# Shaping a minibinder for a PTS sugar transporter subunit

The starting design is a 71-residue minibinder with an acidic N-terminus and a largely hydrophobic C-terminal stretch. It has no convincing modelled position on its target, PTS sugar transporter subunit IIA from Arcanobacterium (possibly just one domain of the protein). All structures and binding effects here are predicted, not measured.

Target sequence: MFNIFKRHSGDSPLSHQVDVFSPVPGKLSPLERVPDPTFAGGHMGKGFAVLPESNEFCAPISGEITMIAGTHHAFTVRSEGGAEVLVHIGVNTVGLGGVGFSAVAELGQKVEAGDPVLRIDDTVAQRAVSMLTPVVVTSLVSYAASEPNLEAGAGEPVMVLMPSA

Starting design: SSDDDDDDEAAFRRAMARYDEAADIIRRRKGLGPDDPVEPSEPFLYLIKNPPEENAYEDAHMYIILYVLLQ

Structure prediction before any mutation:
């Protein structure tokens, strides 16, 4: 399913487009709606938010998992070309102490977009200040990011990253 | 998995130290005492706007990890 974003391989010298998918089914919103001024102000990077309708959070890009928070509320994936995307489940959710969160992937694991990484149980949404989940491009150099397509459906990229230059 | 992640531990400790220094700068600018709390975003934004001269890419990654650990 998520392999549909790979179109050609092999001979492109530099310009690998990176498609960014929502990590979870749900309603897409502008990043500015996230009730955290660092995310909403774009200081972590450009991105979007999703209000999750599932308990399984998947890799938003293909690559390698470069961080999983010890409380399992956030992770990053870095593509082969160096694009890096952060998924942060909810807002201020480090304060939940990892209760109800679990990792189903490991630091350093190679993943395809759509592969599961983190799961939550049903209690997390009841305890979180907000479940609105920022998805942000944290690679501050080397990539230009498209405006998010907030009407993207399943299997469609929300954002496209192009190498800068 | 890689077990030679001692360099990552050193990079993380360096990022923590720089975060603490940025917090102290913020406190002085606001007339706060050395133990007064600051909003976690303020030292983070300081570091983003004032990147260190060496290993800036790897240090930026560690600043993101630090912010995630506060939020």
């Amino acid at each position: 399913m998520f392999n549909i974003f790979k179109r050609h391989s092999g001979d492109s010298p530099l310009s690998h487009q990176v498609d960014v998918f929502s990590p979870v089914p749900g309603k897409l919103s502008p990043l500015e709606r996230v009730p955290d001024p660092t995310f909403a102000g774009g200081h972590m990077g450009k991105g979007f938010a999703v209000l999750p309708e599932s308990n399984e959070f998947c890799a938003p890009i293909s690559g390698e998992i470069t961080m999983i928070a010890g409380t399992h509320h956030a992770f990053t994936v870095r593509s082969e070309g160096g694009a890096e995307v952060l998924v942060h489940i909810g807002v201020n959710t480090v304060g939940l102490g990892g209760v109800g969160f679990s990792a189903v992937a490991e630091l350093g694991q190679k993943v395809e977009a759509g592969d599961p990484v983190l799961r939550i149980d049903d209690t997390v949404a009841q305890r979180a200040v907000s479940m609105l989940t920022p998805v942000v491009v944290t690679s501050l150099v080397s990539y230009a990011a498209s405006e998010p397509n907030l009407e993207a459906g399943a299997g469609e990229p929300v954002m496209v990253l192009m190498p800068s230059a | 998995s890689s077990d030679d992640d001692d360099d990552d531990e050193a990079a993380f400790r360096r990022a923590m130290a720089r975060y603490d220094e940025a917090a102290d700068i913020i406190r002085r600018r606001k007339g706060l005492g050395p133990d007064d709390p600051v909003e976690p975003s303020e030292p983070f934004l300081y570091l983003i706007k004032n990147p260190p001269e060496e290993n800036a890419y790897e240090d930026a990654h560690m600043y993101i990890i630090l912010y995630v650990l506060l939020q």

Each trial makes one mutation in the template, meaning the best design so far.

## The binder's C-terminal end

With Q71I in place, the binder is predicted to outperform the starting design. Where the glutamine version had no settled pose, isoleucine rests against the target's F39 and H88, and its backbone hydrogen bonds to that of target N92, T93 and V94. A hydrophobic final residue seems to give the chain an anchor. Q71I is kept.

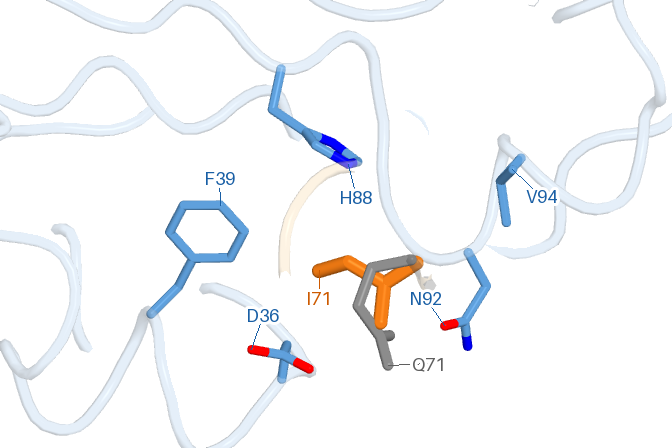
Q71I near target F39, H88, N92 and V94, with the old side chain gray, the new one orange and target residues blue. In every panel, a dashed line is a polar contact in that particular model; the discussion ignores those that don't recur across predictions.

For V68A, in helix 3, the computed result is much tighter binding. Valine touches the target's L86 and H88, with a backbone hydrogen bond to H73. Alanine keeps L86 and H73, and its backbone now bonds to H88 too. The smaller side chain probably lets the helix sit closer: binder L69 picks up target M67, and I71 picks up target D36. V68A joins the template.

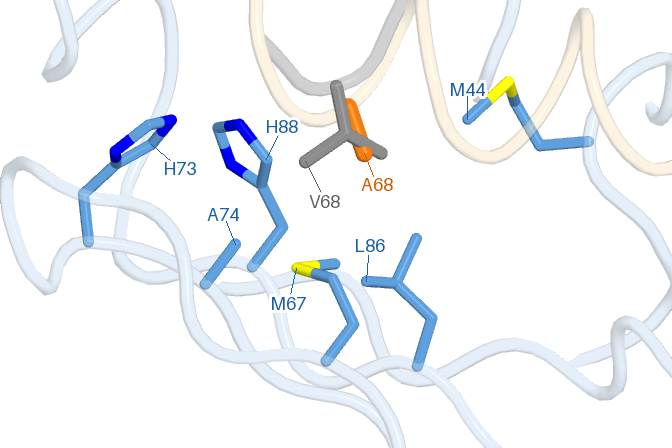
V68A with target H73, L86 and H88.

## Helices 2 and 3 and the terminal loop

If the binder is given E58W, it is predicted to bind worse. The helix 3 glutamate has no lasting contact with the target, while tryptophan lies against target R7 and L140. The contacts don't explain the loss, though they show that touching more surface need not help. E58 stays.

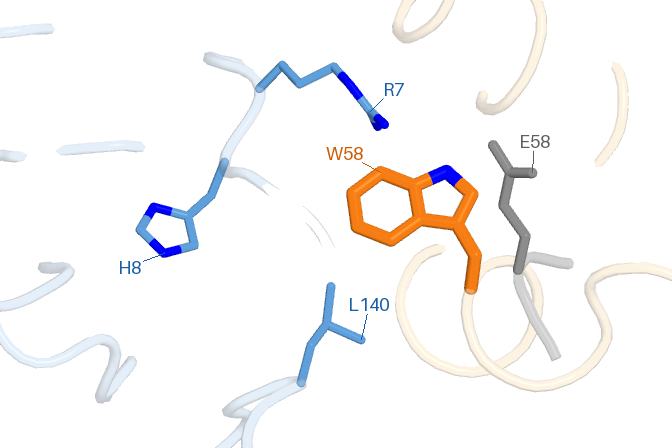
E58W near target R7, H8 and L140.

The next trial assesses F44I, and the modelled binder performs like the template. Phenylalanine in helix 2 leans on the target's T38, H43 and M44, none of which isoleucine steadily reaches. Among other rearrangements, binder I48 meets target H43 and binder D8 pairs with target R78, perhaps compensating. F44 is retained.

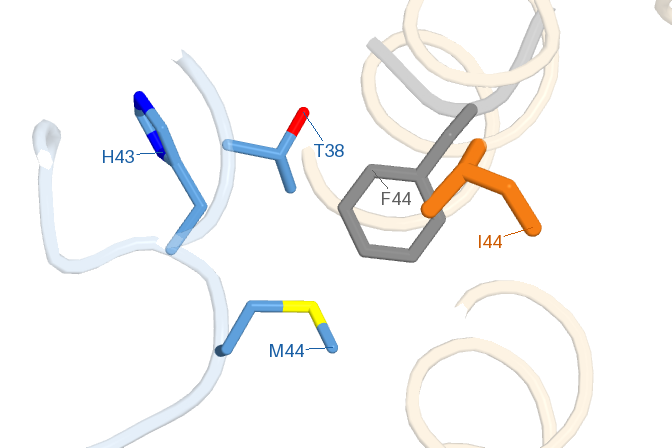
F44I beside target T38, H43 and M44.

With I71P, the binder is predicted to fall far below the template. Isoleucine here sits against target D36, H88 and N92, but the proline variant has no reliable pose at all. Proline restricts the backbone and lacks an amide hydrogen, either of which could undo the anchor.

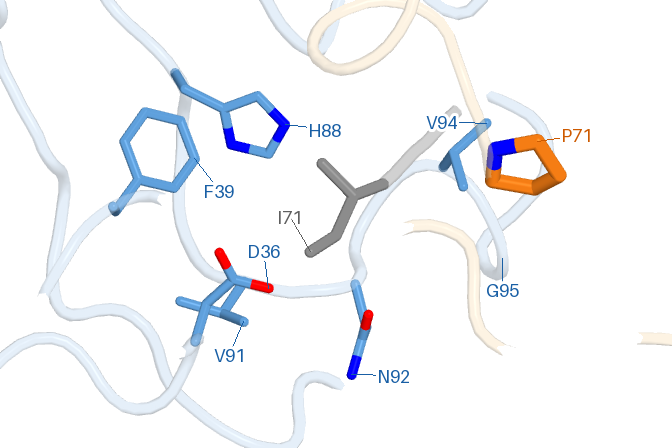
I71P laid onto the earlier design's pose, near target D36, F39, H88 and N92.

## The middle of helix 3

I64F yields weaker computed binding. Both side chains touch the target's M44 and T138, so the contacts alone don't account for the difference. A rigid aromatic ring may simply fit this spot less well.

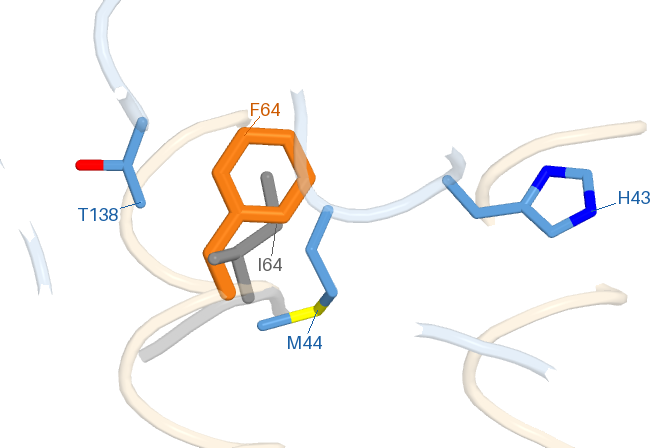
I64F beside target M44 and T138.

Given I64K instead, the binder is expected to bind better. Lysine preserves the packing against target M44 and T138 and adds a hydrogen bond to the T138 backbone. Its carbon chain can plausibly stand in for isoleucine while its amine reaches a polar partner.

Elsewhere, binder F44 leaves the target, binder L45 meets target T38, and binder D8 forms a salt bridge with target R78. Binder D5 also comes near the like-charged target E64. I64K is carried forward.

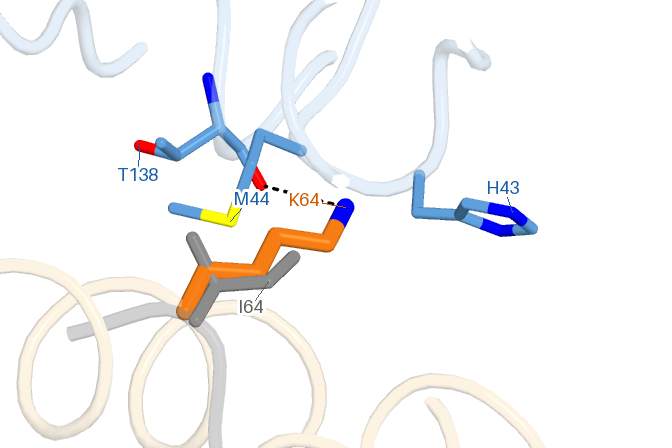
I64K with target H43, M44 and T138.

Assessed next is H61R, which underperforms the template in the prediction. Histidine hydrogen bonds to the target's E84. Arginine turns this into a salt bridge, but also brings its positive charge close to target R78. That repulsion may outweigh the gain, and H61 stays.

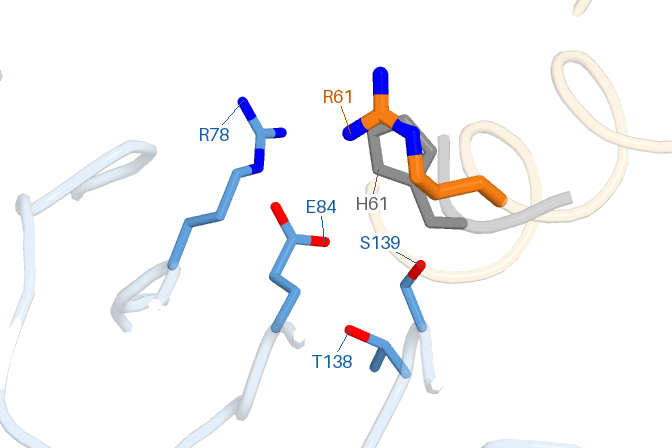
H61R near target R78 and E84.

With K64N in place, the binder is expected to do far worse than the template. Asparagine still touches target M44 and T138, but its hydrogen bond goes to the backbone of M44 instead of T138. Binder L45 and K49 also lose their respective contacts with target T38 and H43. Asparagine seems to offer neither lysine's reach nor isoleucine's hydrophobic surface.

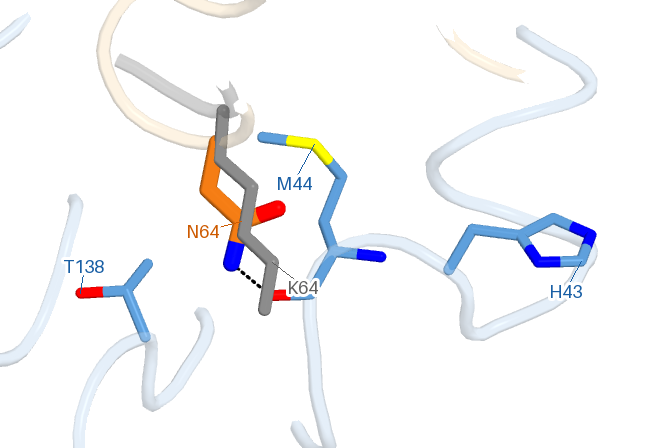
K64N beside target M44 and T138.

## The flanks at helices 2 and 1

For K49T, computed binding is essentially unaltered. Lysine in helix 2 rests on the target's H43, and the shorter threonine does too. This contact apparently needs neither length nor charge. The template keeps K49.

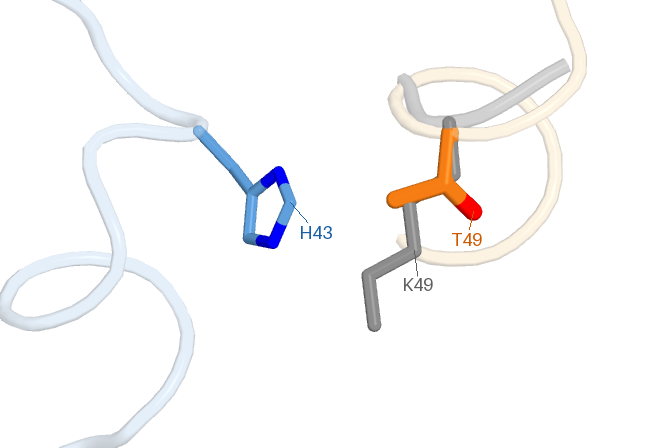
K49T next to target H43.

If the binder is given K49R, it is predicted to bind no differently. Arginine only grazes target H43, loosening the contact that lysine makes. Since little changes, position 49 probably contributes little, and lysine again remains.

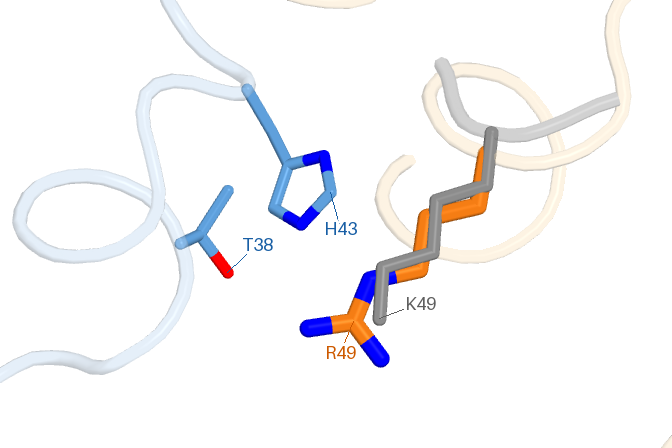
K49R near target T38 and H43.

When D4Q is assessed, the modelled binder roughly matches the template. The helix 1 aspartate just brushes the target's R78, whereas glutamine lies against it. Closer contact may be offset by losing a negative charge near that arginine. The mutation is not adopted.

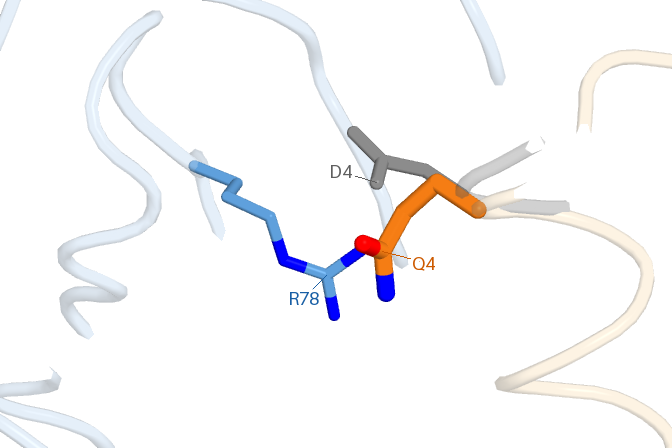
D4Q next to target R78.

## The terminal loop and helix 3

With I71F, the binder is predicted to trail the template by a wide margin. Isoleucine packs against target F39 and H88, with backbone hydrogen bonds to H73, H88 and V94. Phenylalanine loses these contacts, and its backbone bonds to target N92 and T93 instead. The salt bridge from binder D8 to target R78 also goes. The ring is probably too bulky to sit where isoleucine does.

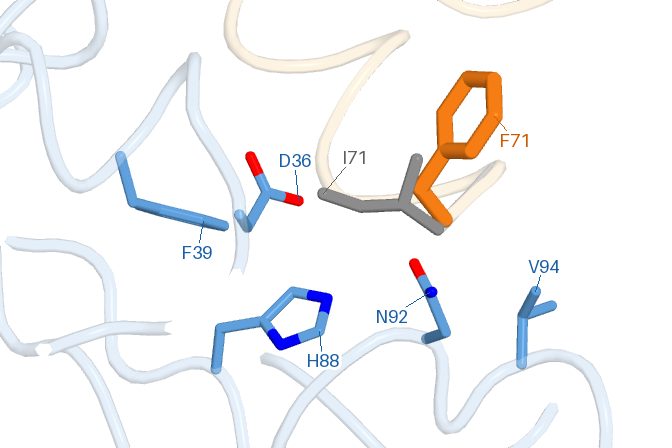
I71F among target F39, H88, N92 and V94.

A68P gives weaker computed binding. Proline keeps alanine's contact with target L86 and its backbone bonds to H73 and H88, and also touches target M44. But the binder shifts on the target, and its D8 and L45 lose their partners. Proline may distort the helix or, like valine, take up too much room.

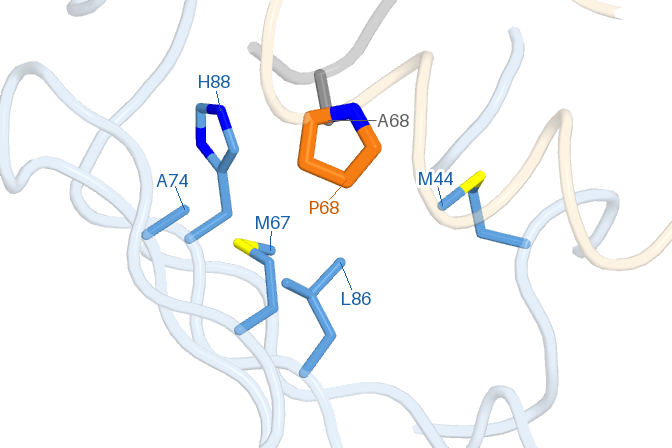
A68P with target M44, L86 and H88.

Given Y67F, the binder is expected to bind much worse. Tyrosine packs against the target's T38 and M44 and hydrogen bonds to T38. Phenylalanine keeps the packing and adds target F39, but loses the bond, while binder D8 and L45 again lose their partners. The only chemical difference is a hydroxyl, which suggests that this group helps position the binder.

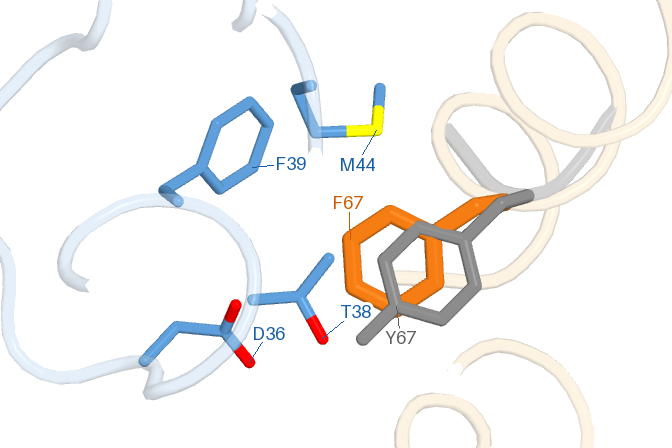
Y67F among target D36, T38, F39 and M44.

On assessment, M62Y is predicted to underperform the template. Neither methionine nor tyrosine makes steady contact with the target from this helix 3 position. Helix 2 rearranges, with binder L45 moving from target T38 to H43, so the effect may be indirect, but its cause is unclear.

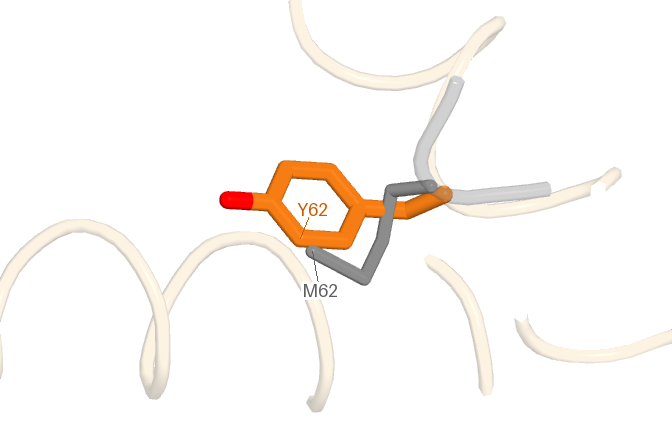
M62Y, with no target residue close enough to be drawn.

## The whole interface

The best design carries Q71I, V68A and I64K. It has a confidently modelled interface and is predicted to bind far better than the starting design.

Final design: SSDDDDDDEAAFRRAMARYDEAADIIRRRKGLGPDDPVEPSEPFLYLIKNPPEENAYEDAHMYKILYALLI

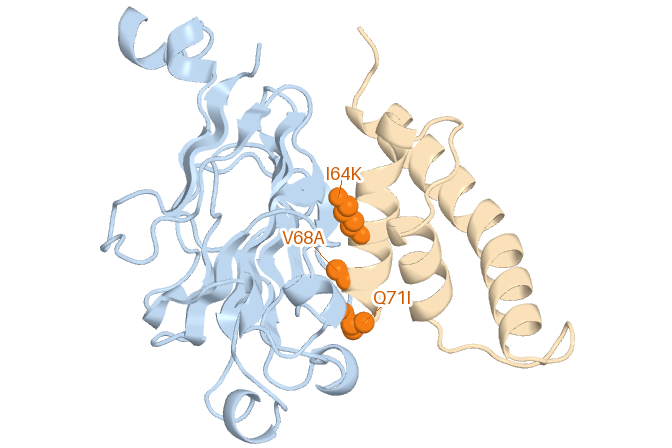
The final complex, with the target pale blue, the binder pale orange and the side chains that differ from the start as orange spheres.

The predictions favor an interface carried by helix 3 and the final residue. Position 71 wants a moderately sized hydrophobic side chain, isoleucine among those tried, against target F39 and H88. Position 68 wants a small one, alanine, over target L86, with its backbone bonding to H73 and H88. Position 64 suits a long, flexible lysine that lies along target M44 and reaches the T138 backbone. Position 67 favors tyrosine, which can hydrogen bond to target T38, and position 61 favors histidine beside target E84.

Binder I65 and L69 add hydrophobic packing on target M67, though neither was varied. Positions 4, 44 and 49 tolerate the changes tried. The predictions argue against proline at 68 or 71, phenylalanine at 64, 67 or 71, a short polar residue at 64, arginine at 61 near the target's R78, and large aromatics at 58 or 62.